Side-chain replacements in a minibinder against a Leuconostoc single-stranded DNA-binding protein

The target, a single-stranded DNA-binding protein from Leuconostoc (possibly one domain of it): MNQVQLIGRLTRDVDLRYTQSGKAVATFTLAIDRPFRRDGDERVADFIPVVMWGKTAENITALTLKGHRIAIIGSLQSRSYVDKNDTKHYVIEVNGNEFELLENKKTTPQNETELGLTEDNLPY

The starting design, a helical minibinder of 91 residues: SPHLSPLERARRRNAIRSAVRSLREMGEEVEQGVSAETARRQFYSMYDAFGRVALLALILYVREVADDPRKRKAYRVFARVLREVEAEEAQ

Predicted structure:
């Protein structure tokens, strides 16, 4: 069993590309808040990379904007690369199968950016 | 347009930006040796999904690369695709 369910906000507009076979691929990052911790702990978000393929990639690109709250259903996938030292690395990402936009009627991106949880705000 | 809400206008603007970004990637692949037929297929896939948005993005991209000597292959390919699409829409 390999299933992931995420609810978070787009840190940027979805990045849409097309493979050489003509298949759409969308990539984006969700900001997912961790619960606020006691004793004055800083708020922390996880920034989860997601990839979607085909028609769903085109649909999420067409319907969503930076800051929108989105539900994703998918699975974990690994991919690998070889670095300059011939060392193989594995990267884990979410392969999204379905999405749902969770915005109220007429929610604007400005409201979402007031949360301050974007890639531009990453601690790194 | 009197038929587009502020949200719909924002979505359209974003879709155009995304399509232009996709075209830039397609053009880089052409400069790296990807065939004109592959680039044409990529564009028509996007055009099937996004219609006039993809056409507007193609116009913008062709203008963007027209004066860049490092993008001559991409220009030749996508200028031809643009002429082809414009001819089809004139029918």
């Amino acid at each position: 069993m390999n299933q992931v369910q995420l609810i978070g906000r787009l840190t940027r507009d979805v990045d849409l590309r097309y493979t050489q076979s003509g298949k759409a691929v969308a990539t984006f990052t969700l900001a997912i808040d961790r619960p606020f911790r006691r004793d004055g702990d800083e708020r922390v978000a996880d920034f989860i990379p997601v990839v979607m393929w085909g028609k769903t990639a085109e649909n999420i690109t067409a319907l969503t904007l930076k800051g929108h709250r989105i539900a994703i259903i998918g699975s974990l996938q690994s991919r690998s690369y070889v670095d300059k030292n011939d060392t193989k690395h594995y990267v884990i990402e979410v392969n999204g199968n379905e999405f749902e936009l969770l915005e109220n009627k007429k929610t604007t991106p400005q409201n979402e950016t007031e949360l301050g949880l974007t890639e531009d705000n990453l601690p790194y | 347009s009197p038929h587009l809400s502020p949200l719909e206008r924002a979505r359209r603007r974003n879709a155009i930006r995304s399509a232009v970004r996709s075209l830039r990637e397609m053009g880089e692949e052409v400069e790296q040796g990807v065939s004109a037929e592959t680039a044409r297929r990529q564009f028509y896939s996007m055009y099937d999904a996004f219609g006039r948005v993809a056409l507007l993005a193609l116009i913008l991209y062709v203008r963007e690369v027209a004066d860049d000597p490092r993008k001559r292959k991409a220009y030749r390919v996508f200028a031809r695709v643009l002429r082809e699409v414009e001819a089809e829409e004139a029918q």

The starting site had two main parts. One was the target's strand from L16 to T19, with the turn through Q20, S21 and G22. The other was the target's helix carrying E58, T61, A62 and L63, with loop residues D13 and L65 nearby. The binder met them with its first two helices. All structures and binding outcomes here were computed, and none was measured.

The first mutant combined D to R at position 48, in the binder's second helix, with L to Y at position 56, in its third. Neither original residue had a steady contact with the target. The pair was predicted to strengthen binding, and both replacements were kept. R48 still made no lasting contact, while Y56 lay against P123 and Y124 at the target's C-terminus. Aromatic rings sit well against proline and other rings, so Y56 is the likelier contributor, but neither change was tested alone.

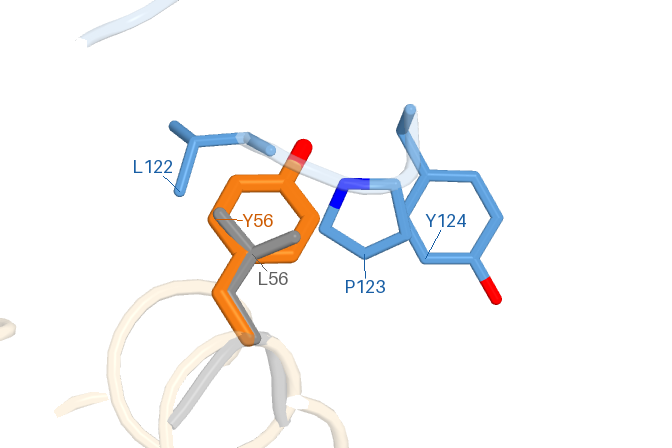
L to Y at position 56 beside target L122, P123 and Y124, with the old binder laid onto the new pose; close-ups show the old side chain gray, the new one orange and the target blue. Throughout, dashed lines are the polar contacts of just the one model drawn; the discussion ignores those that don't recur across predictions.

Next came Q to R at position 42, in the second helix, with K to R at position 73, in the fourth. Q42 had hydrogen-bonded to the backbone of target Y18 and rested against T19 and Q20, whereas K73 had no stable contact. Predicted affinity was far lower than for the best design so far. No reliable bound arrangement emerged. A longer, charged arginine may fit poorly against that strand, though the two replacements cannot be separated.

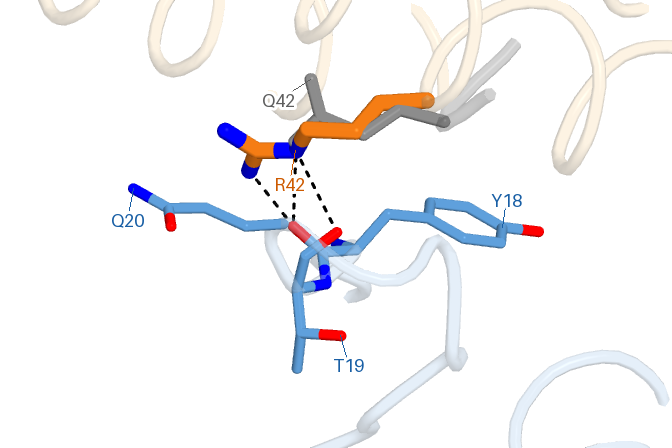
Q to R at position 42, with target Y18, T19 and Q20.

E to K at position 29 reversed the charge of a first-helix residue that only grazed target Q20. This mutant was predicted to bind much more weakly. It could not be placed on the target with confidence. So faint a contact does not explain the loss, although repulsion from target R17, in the same region, is one possibility.

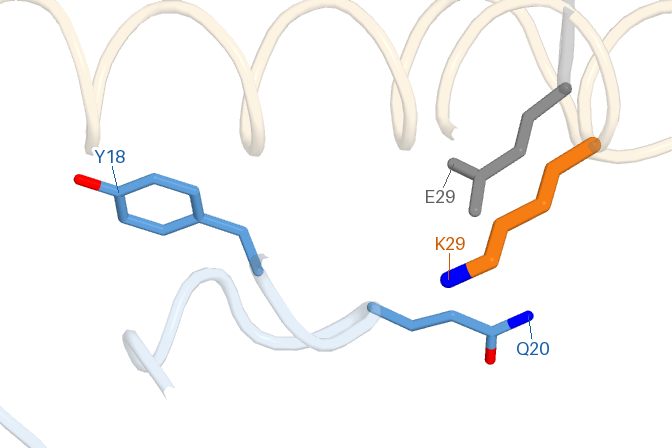
E to K at position 29, with target Y18 and Q20.

L to A at position 60 shortened a third-helix side chain that had leaned on target L117. Predicted affinity was essentially unchanged, and the leucine stayed. A60 made no steady contact, which suggests that this hydrophobic touch was worth little.

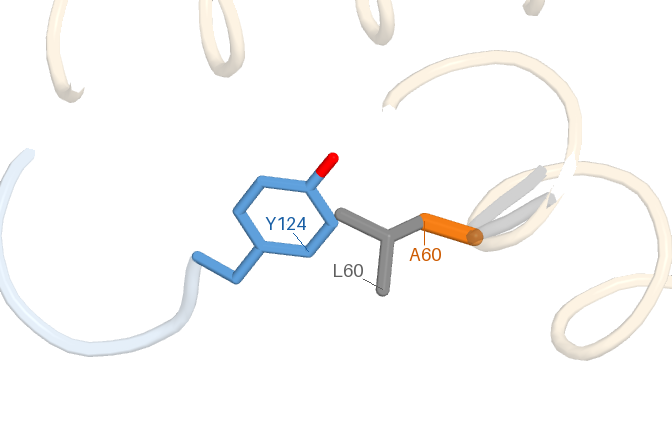
L to A at position 60 and target Y124, with the old binder laid onto the new pose.

Farther along that helix, R to Q at position 63 replaced an arginine with no persistent target contact. The predicted effect was negative. Q63 had no such contact either, so the contacts offer no explanation. Losing a positive charge might have reduced long-range attraction to the target's acidic tail.

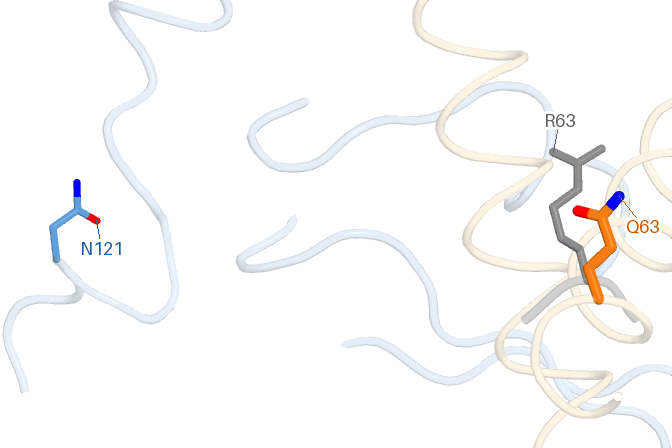
R to Q at position 63, with target N121.

E to D at position 25, in the first helix, shortened a residue that lay along target R17 and formed a salt bridge with it. Predicted affinity rose, and D25 joined the best design so far. The aspartate kept the salt bridge while giving up the other contact with R17. Perhaps a shorter, less flexible side chain paid less entropy to make the same charge pair.

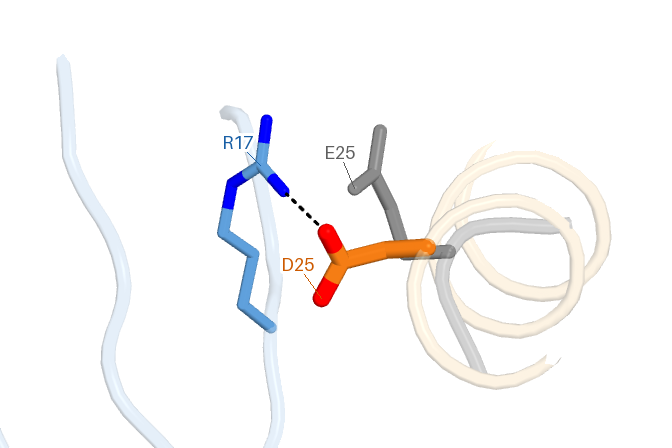
E to D at position 25, with target R17.

Q to M at position 42 changed the glutamine that hydrogen-bonded to the backbone of target Y18 and touched Y18, T19 and Q20. The mutant was predicted to bind more weakly. M42 touched the same three residues but made no hydrogen bond. Methionine is similar in size and lacks the amide, so it probably filled the space without satisfying the strand's polar backbone.

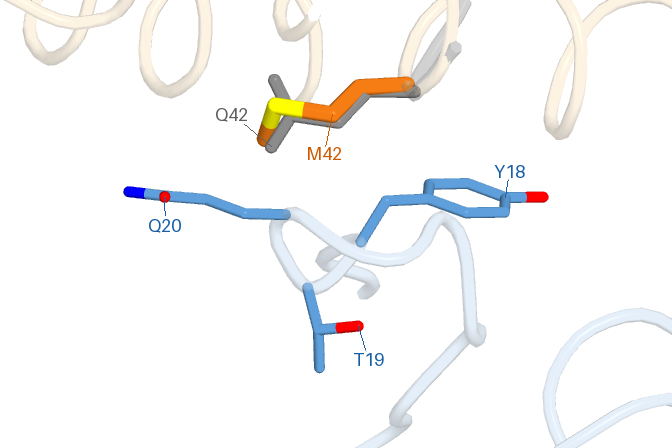
Q to M at position 42, with target Y18, T19 and Q20.

L to D at position 7 was paired with R to N at position 9, near the start of the first helix. L7 had rested against target K105, and R9 against target E119. Predicted affinity fell sharply. Both new residues only brushed those partners, binder R11 lost its hydrogen bond to the backbone of target L63, and binder N14 lost contact with target D13. Adding a negative charge and removing a positive one near the acidic tail may have unsettled this end of the helix, but the share of each is unknown.

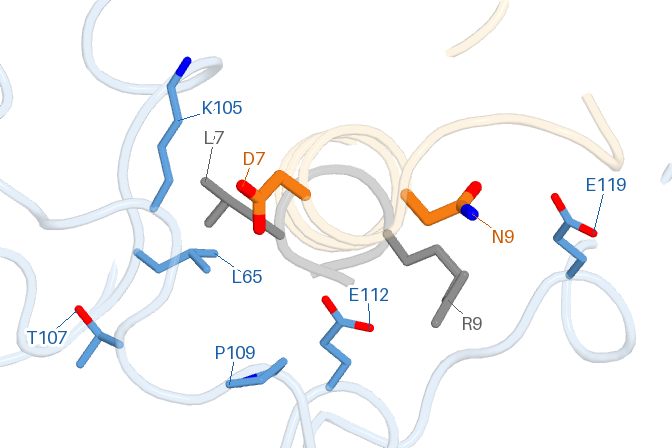
L to D at position 7 and R to N at position 9, with target L65, K105, T107, P109, E112 and E119.

R to L at position 11 replaced a first-helix arginine that lay against target L63 and hydrogen-bonded to its backbone. This was predicted to weaken binding. L11 touched target L63, T64 and L65 but could not form that bond. Binder R9 also lost contact with target E119, and binder R13 lost its contact and salt bridge with target E112. In this setting, broader nonpolar contact apparently did not make up for the polar losses.

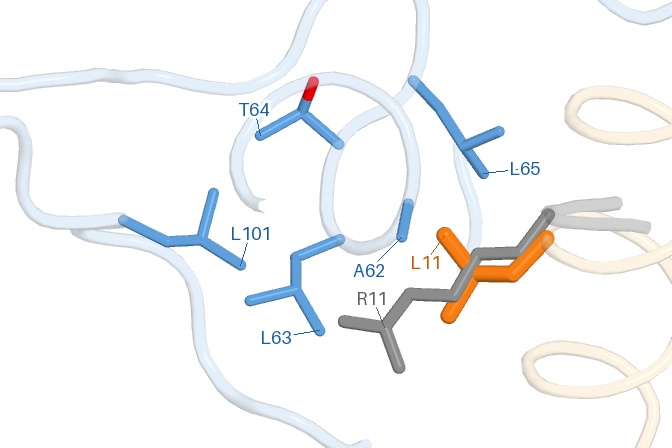
R to L at position 11, with target A62, L63, T64, L65 and L101.

S to A at position 18 removed a hydroxyl from a first-helix residue in faint contact with target V14, L16 and T61. The predicted effect was positive, and A18 was carried forward. It grazed the same three residues, so no new contact accounts for the gain. Alanine favors helices more than serine does, and a methyl group may better suit these largely nonpolar neighbors.

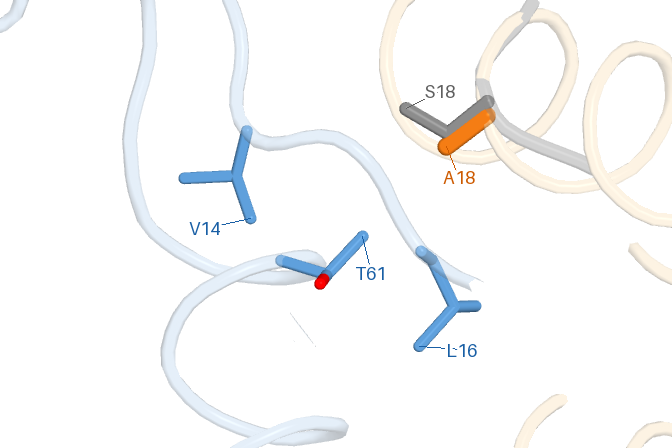
S to A at position 18, with target V14, L16 and T61.

L to I at position 7 reshaped a side chain that now only skimmed target L65, H68, T107 and T108. Predicted affinity stayed about level, and L7 was retained. I7 lightly touched target L65, K105 and T107, as might be expected for a swap of equal size at a loosely fitted edge.

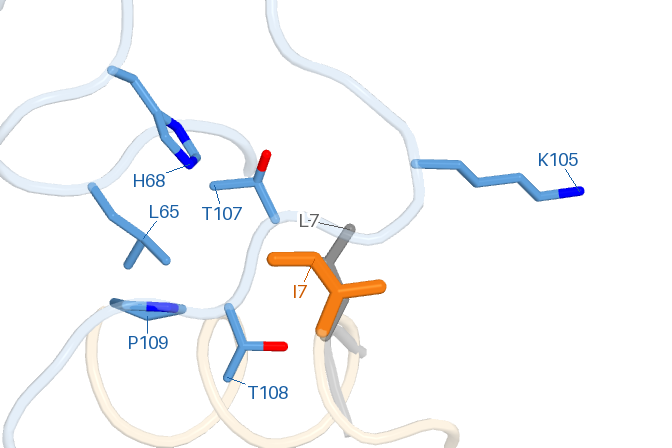
L to I at position 7, with target L65, H68, K105, T107, T108 and P109.

Another mutant joined R to E at position 13, in the first helix, with Q to M at position 42. R13 had touched target E112 and L117 and formed a salt bridge with E112. Q42 had touched target Y18, T19 and Q20, hydrogen-bonding to the backbone of the first two. Predicted affinity was much lower. E13 had no steady contact, and M42 touched only T19 and Q20. Binder R41 also lost target S21, and binder R52 lost target Y124. Glutamate would be expected to repel E112, which may explain why the loss exceeded the earlier one with M42 alone, although E13 was never isolated.

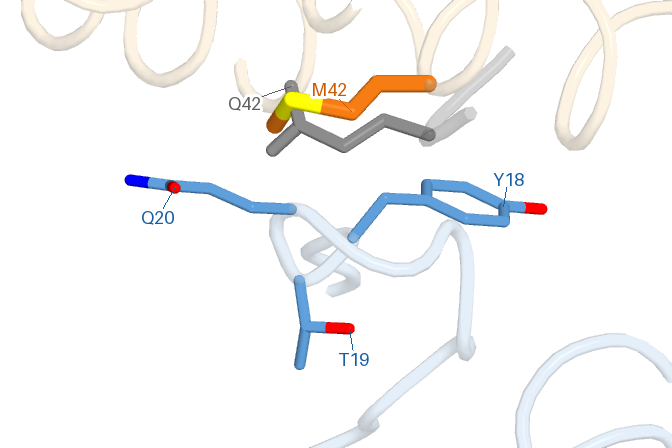
Q to M at position 42, with target Y18, T19 and Q20.

V to I at position 53 slightly enlarged a third-helix residue with no regular target contact. There was no appreciable change in predicted binding, and the valine remained. I53 made no steady contact either, so the extra carbon presumably had nothing on the target to reach.

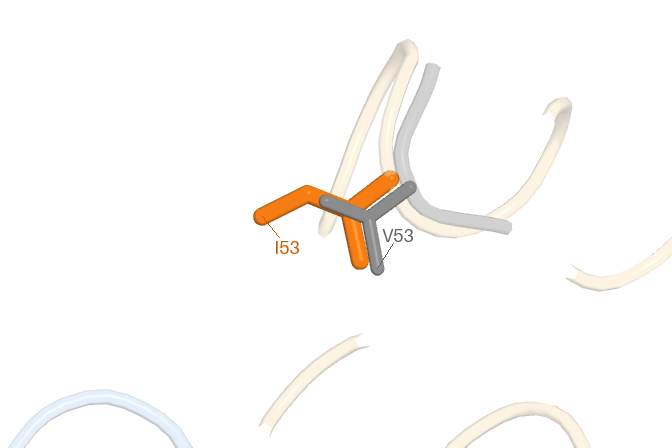
V to I at position 53, with no target residue close enough to be drawn.

R to L at position 11 was then made in the design carrying A18, where R11 still touched target L63 and bonded to its backbone. The mutant was predicted to bind far more weakly. L11 again met L63, T64 and L65 without the hydrogen bond, and binder R52 lost target Y124. The missing bond was common to both single mutants, making it a plausible cause.

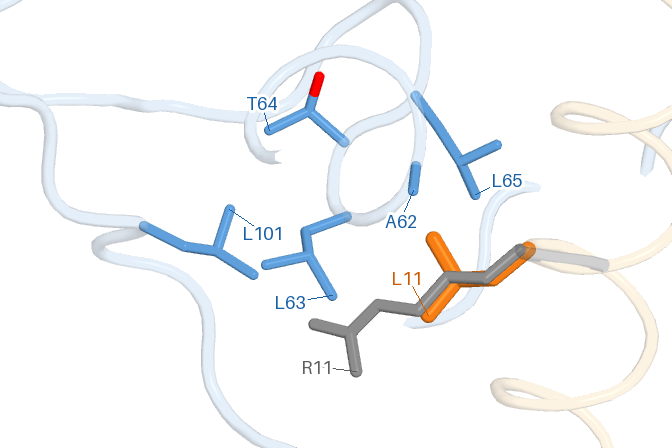
R to L at position 11, with target A62, L63, T64, L65 and L101.

R to L at position 11 was also combined with Q to M at position 42. The original residues had hydrogen-bonded to the target's backbone, R11 at L63 and Q42 at Y18 and T19. Predicted affinity was about the same as for the best design so far, and neither replacement was adopted. L11 touched target L63, T64 and L65, and M42 touched T19 and Q20. Binder E29 gained a hydrogen bond to target Q20, while binder R41 lost S21. That new bond may have compensated in part, but the contacts do not really explain how two individually unfavorable replacements came out even. Their effects did not add, and those backbone bonds were evidently not indispensable in every setting.

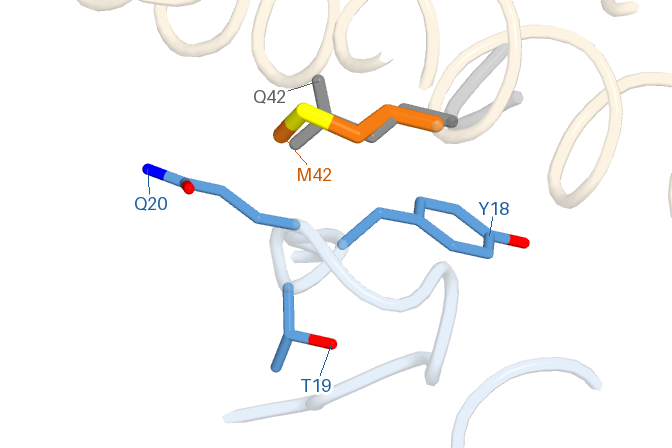
Q to M at position 42, with target Y18, T19 and Q20.

L to Y at position 7 put a large ring where leucine had lightly touched target L65, H68, T107 and T108. Predicted affinity fell. Y7 settled against target H68 and P109, but binder R11 lost its bond to L63, and binder I16 and R52 lost target L117 and Y124, respectively. The ring may have gained its own contacts by shifting the binder or the target's tail.

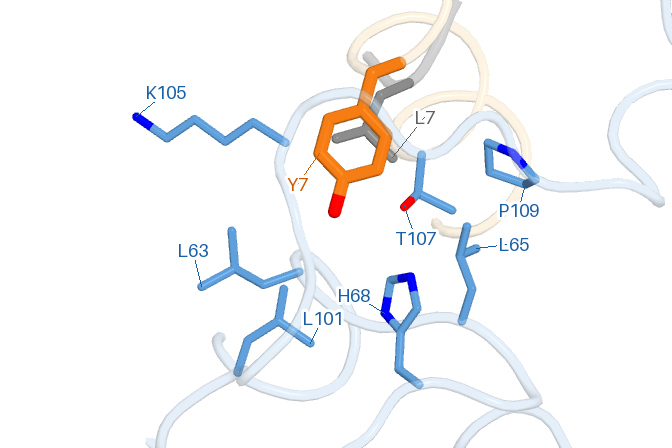
L to Y at position 7, with target L63, L65, H68, L101, K105, T107 and P109.

M to G at position 46 removed a second-helix side chain that had rested on target Y18. The predicted effect was strongly negative. The mutant had no dependable bound structure. Glycine probably both uncovered the tyrosine ring and loosened the helix that carries binder R41, Q42, S45 and F50.

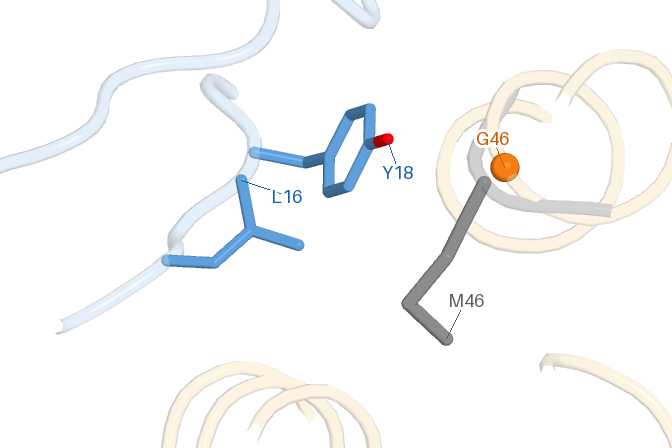
M to G at position 46 near target L16 and Y18, with the mutant laid onto the earlier design's pose.

The best design overall carried A18, D25, R48 and Y56, and was predicted to bind far more tightly than the start, with a confidently modelled interface. Its sequence: SPHLSPLERARRRNAIRAAVRSLRDMGEEVEQGVSAETARRQFYSMYRAFGRVALYALILYVREVADDPRKRKAYRVFARVLREVEAEEAQ

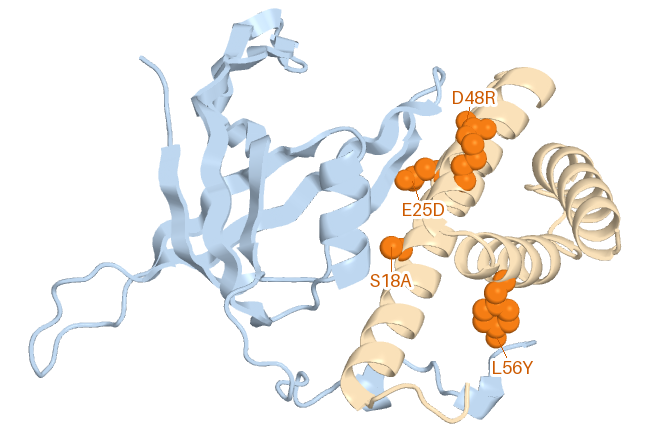
The whole final complex, with the target pale blue, the binder pale orange and the side chains that differ from the start as orange spheres.

For this target, the predictions favored nonpolar cover combined with hydrogen bonds to exposed backbone. Binder M26 and M46 covered target Y18, and F50 lay against target L16, E58, T61 and A62. Binder R11, N14, R21, S22, R41, Q42 and S45 supplied the backbone bonds, although among these only positions 11 and 42 were varied. Arginine at 11 and glutamine at 42 were each preferred over a lone hydrophobic replacement.

The target's acidic, leucine-rich tail appeared to suit positive and hydrophobic partners. Binder R9, R12 and R13 faced E119 and E112, I16 met L117 and L122, and Y56 lay against L122, P123 and Y124. The predictions also favored alanine at binder position 18, leucine or isoleucine at 7, and aspartate at 25, though the final model showed D25 near the like-charged target D15 without the R17 salt bridge, leaving its role uncertain. Positions 53 and 60 tolerated the changes tried. The predictions argued against glycine at 46, lysine at 29, tyrosine at 7 and glutamine at 63, and, from paired replacements only, against arginine at 42 and making the start of the first helix more negative.